Interviewer: The target is a PAS domain S-box-containing protein from Paenibacillus, with this sequence: MAVRRETIGQVGMNLVWKQEWRPQGENIRASRTNGLPDSRLAAYMDYHPDAIVLLNREGIMLRVNRTFETMFGYTRAEVENKLAYECPVIPPSELPGVAERHARALNGEVVAGVETVRIAKDGRRIDVVVTVRPLVRGDDGVDIWISEFRDVTWQRH

The starting binder is a nanobody: QVQLVESGGGLVQAGGSLRLSCAASERTDRILYMGWFRQAPGKEREFVAAIIWSNGYTDYADSVKGRFTISRDNNKNTISLQMNSLKPEDTAVYYCAALLPGFGSTDPDNIHHWGQGTQVTVSS

The predicted pose of the binder on its target:
Amino acid sequence: MAVRRETIGQVGMNLVWKQEWRPQGENIRASRTNGLPDSRLAAYMDYHPDAIVLLNREGIMLRVNRTFETMFGYTRAEVENKLAYECPVIPPSELPGVAERHARALNGEVVAGVETVRIAKDGRRIDVVVTVRPLVRGDDGVDIWISEFRDVTWQRH
Amino acid sequence: QVQLVESGGGLVQAGGSLRLSCAASERTDRILYMGWFRQAPGKEREFVAAIIWSNGYTDYADSVKGRFTISRDNNKNTISLQMNSLKPEDTAVYYCAALLPGFGSTDPDNIHHWGQGTQVTVSS
């Protein structure tokens, strides 16, 4: 199993703070997050034990956290601003479920506790519990939703 | 609305072969994947094989690896499934599937499309 190395040249792109994004481990600029400093929100995401992905209506991965990188072996630079449906983390067998949860989340539903499978960059099968929830609403419904992944591989064996 | 039309099902003896085909009714460069699922009586629908449109990557269920081959037909939104060394366990209704970008759709049938199914029966 290959040891994953940190990728140099990572480019951070954020939905609302594109110009100020920094690579993992650097200071994160303050943002207008209703009184919480942006550094505290970023720390919450990066120290969260579950992998987190923020997505827009089209299914573009806008942001992933540190746990996503360690769990799946892909850097933020490799996955951000790419279509989730084409991401190799999702095996084709699981795409119908992903599409269904995507549509329900855009419809405003929280879809919690779904057992499914993802594939890490090194080929490891990772059994996950997925929760999908709306995050930001626009004029035409949900604009941004969040997917959270809890690794349960050891529990399955 | 994409329509998927399967063909090539039928009755075959164990050890035999069949070739399934599926055509998408619309020309589109928006297909993300096409593939096959199957459902035996009293069982859940299960994945069989798929091909990712952007890079040609193929994937197979463990139960069919080495026996089934999925391919794309030139100049068409069409896939085929060559099924060799068929076993009675392969008896099922085979459904073509396609994934297109949702473009903000809240109806999953506008994102992940299913065909009507074609019966494959493998006799011992």

Where do they meet?

Designer: Every structure here is predicted, and the effect of each change is inferred from those predictions rather than measured. Numbering is sequential along each chain. The site is mostly helical. Target Pro92 lies against binder Phe47, Ala50, Ile52 and Asp59, and target Pro96 against binder Phe37, His112 and Trp114. Binder Leu32, Tyr33 and Leu99 cover a patch formed by target Leu83, Tyr85, Glu86 and Leu95, while CDR3 also reaches target Arg57 and Leu106.

Interviewer: What do Leu32His and Tyr33Trp do in CDR1?

Designer: The pair underperforms the starting sequence badly in silico. Leu32 originally rests on target Leu83, Tyr85 and Glu86, and Tyr33 on target Leu95, but the variant has no reliable pose. Added polarity at 32 or bulk at 33 could be responsible.

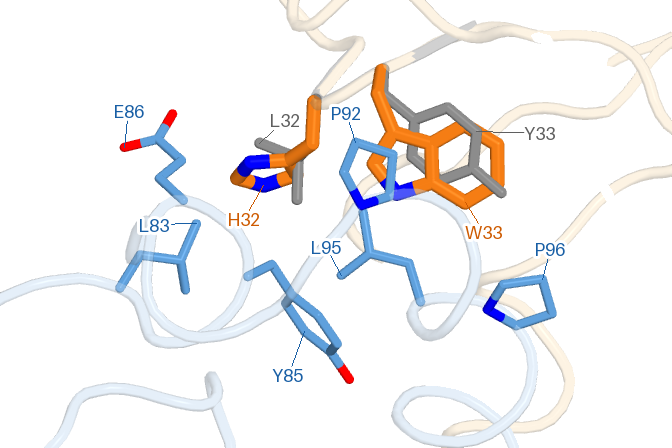
Leu32His and Tyr33Trp near target Leu83, Tyr85 and Leu95, with old side chains gray, new ones orange and target residues blue. These views use one predicted model apiece and draw its polar contacts as dashes; the text follows the consensus of the predictions, so the two can differ.

Interviewer: What about Pro108Ser, Asn110Pro and His112Leu in CDR3?

Designer: Together they are computed to be strongly favorable, and this becomes the parent sequence for the next round. Leu112 keeps histidine's contact with target Pro96 and adds Glu100. Position 108 lets go of target Glu100 and Ala103, while 110 has no stable contact before or after. The binder shifts, giving up some contacts, including a hydrogen bond to target Arg57, but its Tyr33 now meets target Pro92 and Pro96 and hydrogen-bonds to the Pro92 backbone. Relocating a proline may reshape the loop, though no single change can take the credit.

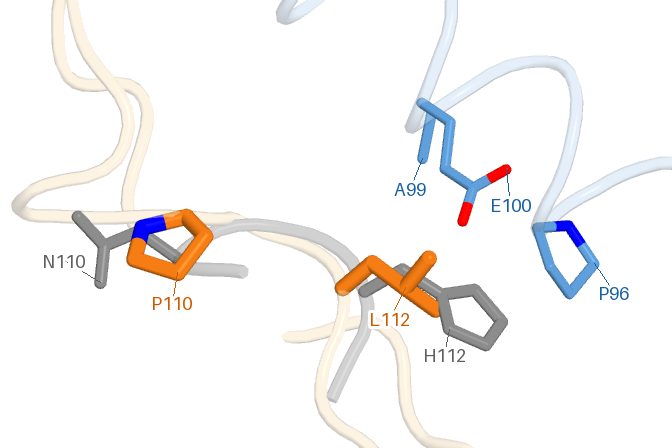
His112Leu and Asn110Pro with target Pro96, Ala99 and Glu100.

Interviewer: How does Ser54Arg fare in CDR2?

Designer: It underperforms by a wide margin in silico. Serine only grazes target Glu86, whereas arginine lies against it and forms a salt bridge. The pose also moves, so accommodating the long side chain may cost more than the charge pair returns.

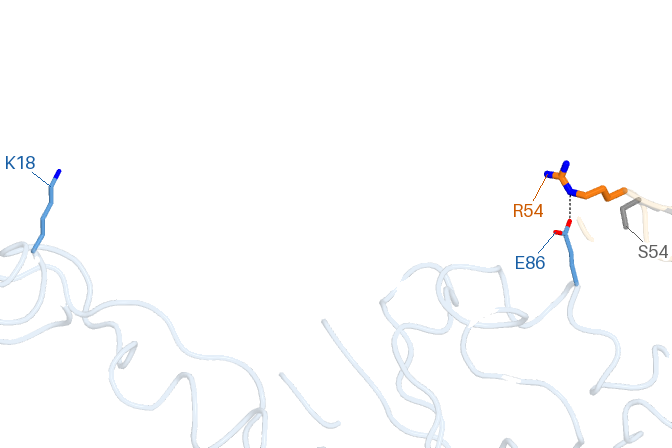
Ser54Arg with target Lys18 and Glu86.

Interviewer: And Tyr33Ser, Ala50Ser and Phe103Leu, one in each CDR?

Designer: That set is computed to be highly unfavorable. In the parent sequence, Tyr33 covers target Pro92, Leu95 and Pro96, Ala50 brushes target Pro92, and Phe103 meets target Glu58. The variant cannot be placed with confidence. Losing the tyrosine's ring and hydrogen bond is a plausible cause, but the other changes may contribute.

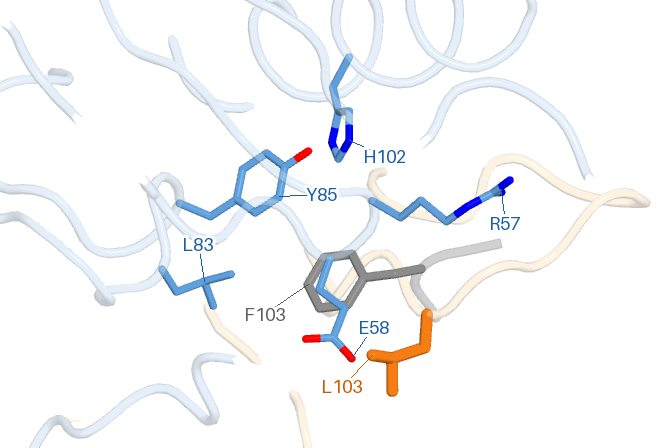
Phe103Leu with target Arg57, Glu58 and Tyr85.

Interviewer: What happens with Ile52Val in CDR2?

Designer: In silico, it underperforms severely. Valine still touches target Pro92, as isoleucine does, but the binder shifts. The contacts alone don't explain so large a loss; perhaps isoleucine's extra carbon completes a close fit.

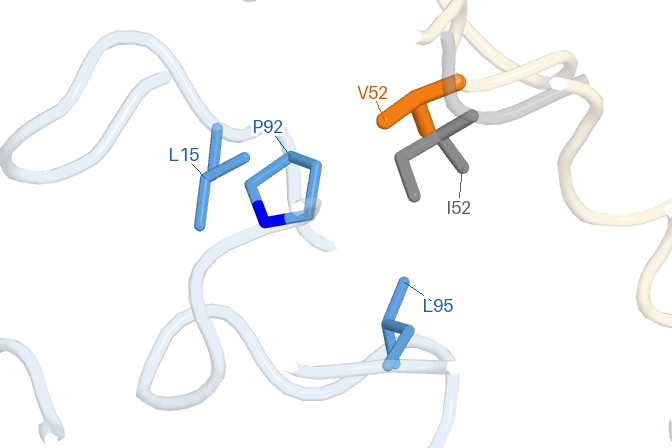
Ile52Val with target Leu15, Pro92 and Leu95.

Interviewer: How about Ser54Thr in CDR2 with Gly104Ser in CDR3?

Designer: The combination is computed to be unfavorable. Threonine presses more closely on target Glu86 than serine does, while position 104 loses a faint contact with target Leu106. Again, more contact with Glu86 comes without benefit, although this round cannot separate the two changes.

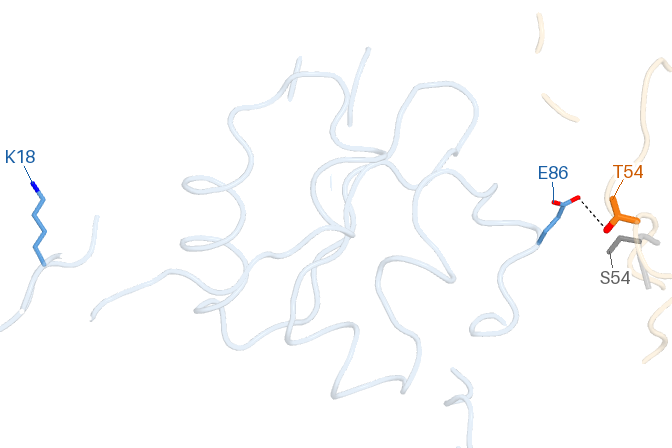
Ser54Thr with target Lys18 and Glu86.

Interviewer: What comes of Gly104Trp and Ser105Trp in CDR3?

Designer: They underperform heavily in silico. The original glycine and serine only skim target Leu106 and Arg57, respectively, and with the tryptophans no dependable pose emerges. Two adjacent large rings may crowd the loop or alter its shape.

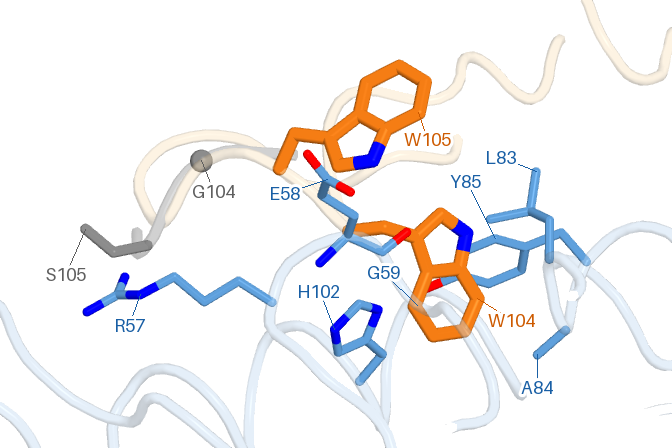
Gly104Trp and Ser105Trp with target Arg57, Glu58, Tyr85 and His102.

Interviewer: And Leu99Ile, near the start of CDR3?

Designer: It outperforms the parent sequence in silico and is carried forward. Both side chains sit against target Tyr85, Leu95 and Ala99. The pose adjusts, and binder Ile111 leaves target Tyr85. No new contact accounts for the gain, but isoleucine branches closer to the backbone and may fit this hydrophobic patch better.

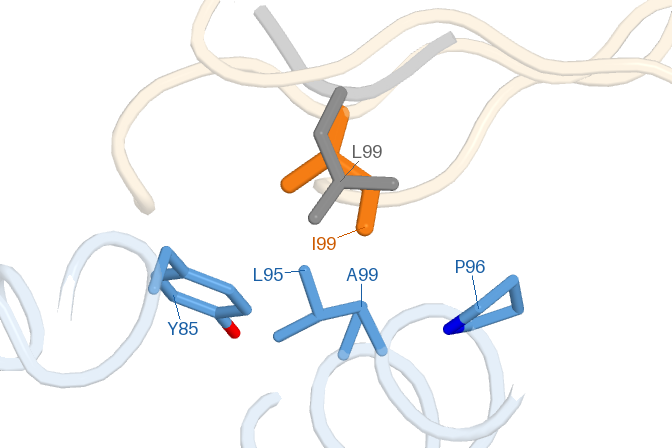
Leu99Ile with target Tyr85, Leu95 and Ala99.

Interviewer: What do Gly102Glu and Gly104Ser do in that loop?

Designer: They are computed to be neutral, so the parent sequence stays. The glycines lightly touch target Arg57, with Gly102 also brushing target Glu58, and neither replacement holds a contact. In the shifted pose, binder Phe103 picks up target Arg57 and Leu106, without net benefit.

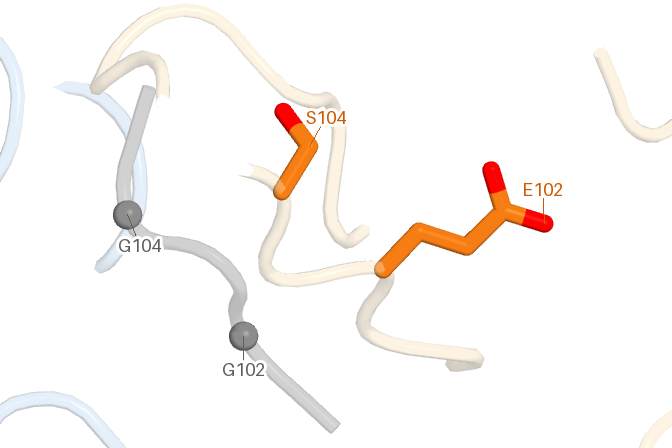
Gly102Glu and Gly104Ser on the binder.

Interviewer: What about Tyr33Leu alone in CDR1?

Designer: That is computed to be very unfavorable. Tyrosine spans target Pro92, Leu95 and Pro96, and with leucine the binder has no trustworthy placement. Leucine offers neither a flat ring nor a hydroxyl for the Pro92 backbone, which suggests that hydrophobicity alone is insufficient here.

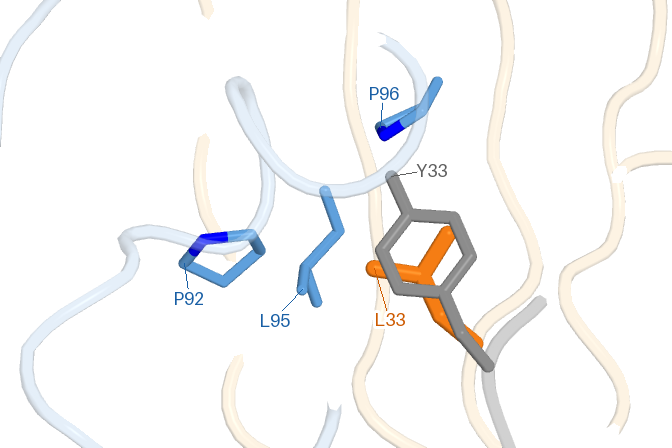
Tyr33Leu with target Pro92, Leu95 and Pro96.

Interviewer: How does Ile111Met fare in CDR3?

Designer: It performs about level in silico and is not kept. Isoleucine contacts target Ala99, His102 and Ala103; methionine retains His102 and trades the alanines for target Tyr85. One hydrophobic arrangement seems about as useful as the other.

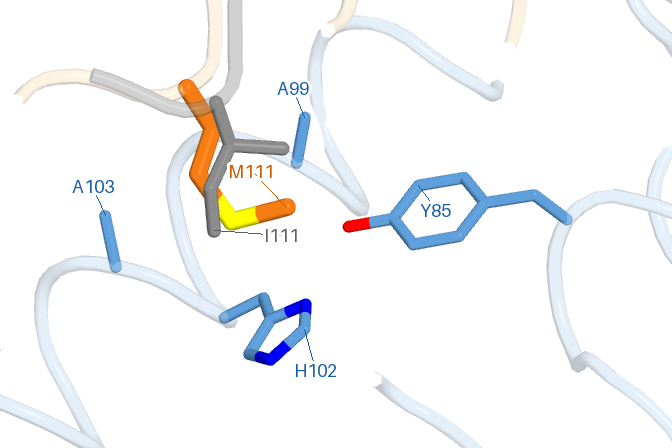
Ile111Met with target Tyr85, Ala99, His102 and Ala103.

Interviewer: And Tyr33Phe in CDR1 with Ser54Pro in CDR2?

Designer: This variant underperforms in silico. Phenylalanine preserves the packing against target Pro92, Leu95 and Pro96 but cannot make the hydrogen bond. Proline meets target Glu86, as serine does by now, and binder Phe47 loses target Pro92. The missing hydroxyl may matter, though proline's constraint on the backbone could too.

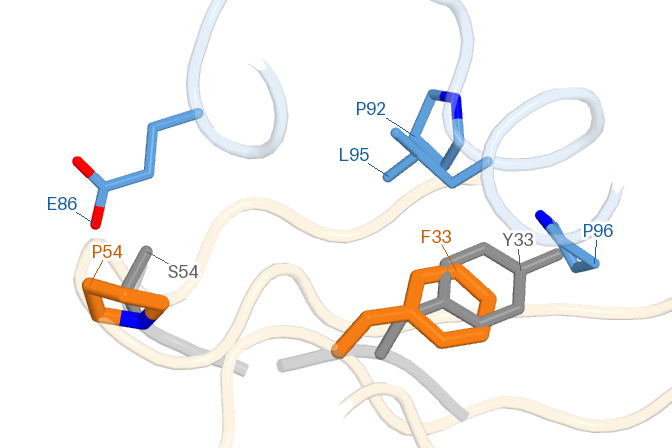
Tyr33Phe and Ser54Pro with target Glu86, Pro92, Leu95 and Pro96.

Interviewer: What does Gly104Tyr do in CDR3?

Designer: Its computed effect is negligible, and glycine stays. A glancing contact with target Arg57 gives way to packing against target Asp140. As the pose moves, binder Pro101, Phe103 and Ser105 reach target Tyr85, Arg57 and Ala103, respectively. A large ring fits here, but the extra contacts bring no predicted advantage.

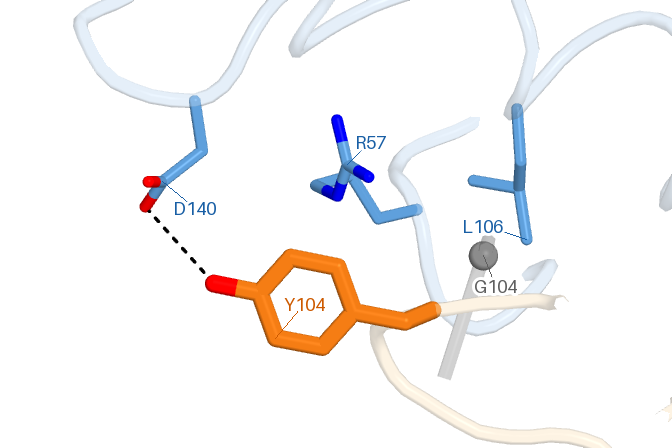
Gly104Tyr with target Arg57, Leu106 and Asp140.

Interviewer: And Gly104Ser by itself?

Designer: It roughly matches the parent sequence in silico and is not adopted. Serine drops the faint contact with target Arg57 and finds no stable partner. This points toward Ser54Thr as the liability in their earlier pairing, although the parent sequence differs between those rounds.

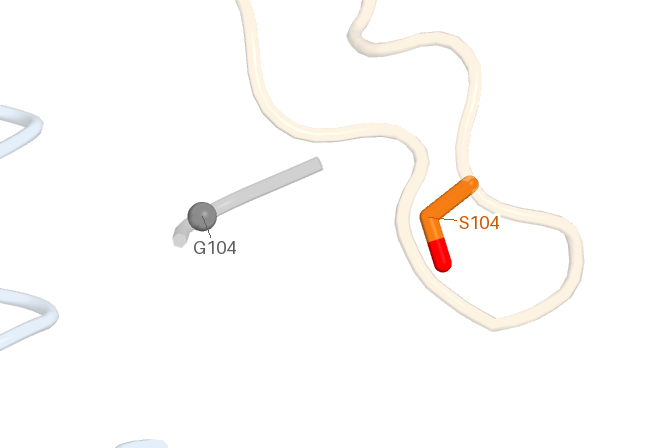
Gly104Ser on the binder.

Interviewer: What happens with Pro101Leu and Asp107Arg, both in CDR3?

Designer: They are computed to be favorable, and both enter the parent sequence. Position 101 has no lasting target contact either way, and Arg107 just grazes target Glu58, where aspartate has no steady partner. The binder resettles, bringing its Asp109 against target Leu106. A freer backbone or better charge complementarity near Glu58 could help, but neither change is isolated.

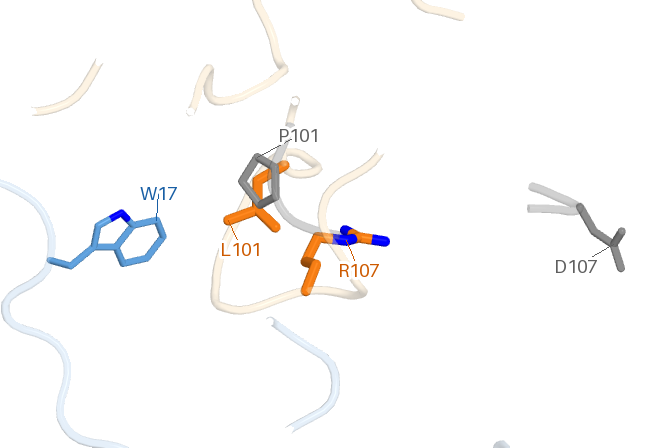
Pro101Leu and Asp107Arg with target Trp17.

Interviewer: How about Leu32Arg in CDR1?

Designer: Arginine underperforms in silico. Leucine lies against target Leu83 and Tyr85, while arginine keeps only Leu83. A charged side chain probably suits this largely nonpolar surface less well.

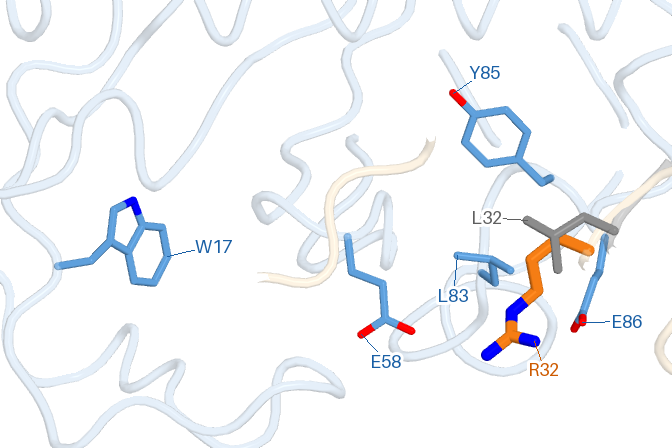
Leu32Arg with target Leu83, Tyr85 and Glu86.

Interviewer: And Leu32Phe at the same position?

Designer: The computed result is essentially unchanged, so leucine remains. Phenylalanine keeps target Tyr85 and exchanges Leu83 for Glu86, while the pose shifts and binder Pro110 loses target Glu58. The position appears to accept another hydrophobic shape.

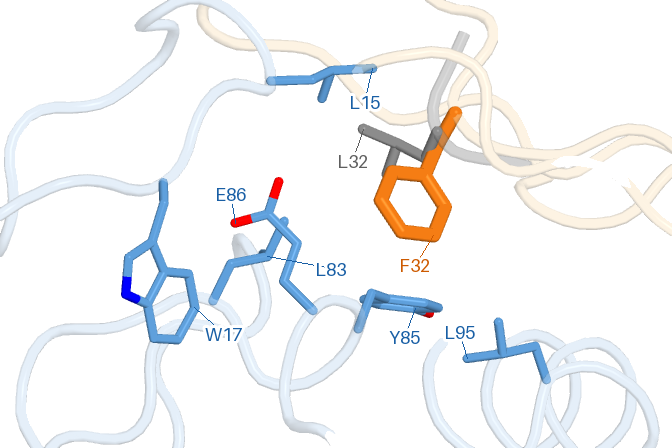
Leu32Phe with target Leu83, Tyr85 and Glu86.

Interviewer: What about Tyr57Arg in CDR2 with Pro110Ile in CDR3?

Designer: The pair is computed to be unfavorable. Binder position 57 touches target Pro92 with either side chain. Pro110 by now rests on target Glu58, Tyr85 and His102, and isoleucine swaps that histidine for target Ala99. The pose moves: binder Ile52 and Leu101 gain target Glu86 and Glu58, respectively, while binder Ser54 loses target Glu86 and binder Leu112 loses target Glu100. Removing either the aromatic ring or proline's rigidity could explain the decline.

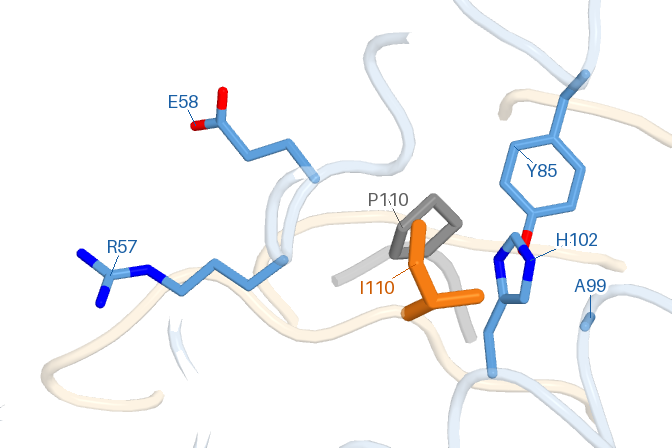
Pro110Ile with target Glu58, Tyr85, Ala99 and His102.

Interviewer: Which design comes out best overall?

Designer: The one carrying Leu99Ile, Pro101Leu, Asp107Arg, Pro108Ser, Asn110Pro and His112Leu, all in CDR3. It far outperforms the start in silico, and its interface is predicted with confidence. Its sequence is: QVQLVESGGGLVQAGGSLRLSCAASERTDRILYMGWFRQAPGKEREFVAAIIWSNGYTDYADSVKGRFTISRDNNKNTISLQMNSLKPEDTAVYYCAAILLGFGSTRSDPILHWGQGTQVTVSS

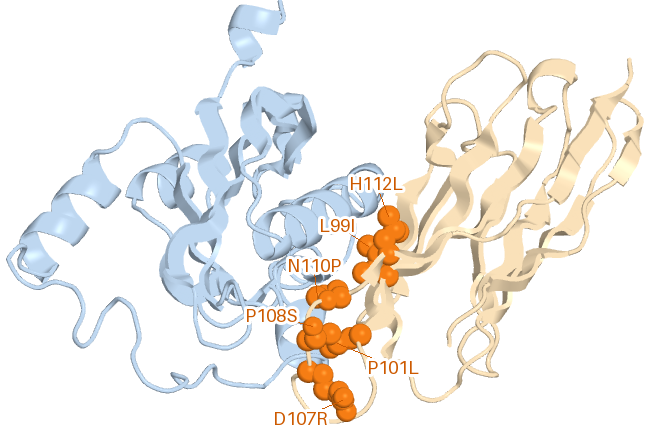
The whole final complex, with the target pale blue, the binder pale orange and side chains that differ from the start as orange spheres.

Interviewer: So what does this target want from a binder?

Designer: The predictions favor a close, largely nonpolar fit around target Pro92, Leu95 and Pro96. On the binder, that means tyrosine at 33, supplying a ring and a hydrogen bond to the target backbone, and isoleucine at 52, supported by Phe37, Phe47, Tyr57 and Asp59. Beside target Tyr85, they favor isoleucine over leucine at binder position 99, and a hydrophobic residue such as leucine or phenylalanine at 32.

In CDR3, they favor Ser108, Pro110 and Leu112 as a set, with the proline against target Glu58, Tyr85 and His102 and the leucine against target Pro96 and Glu100. Binder Leu101 and Arg107 are favored as a pair, perhaps through loop shape. Binder position 104 tolerates glycine, serine or tyrosine, and 111 accepts isoleucine or methionine.

They argue against replacing the binder's Tyr33, shortening Ile52, putting arginine at 32 or placing tryptophans at both 104 and 105. Position 54 is best left as a small serine, even though arginine there can form a salt bridge with target Glu86.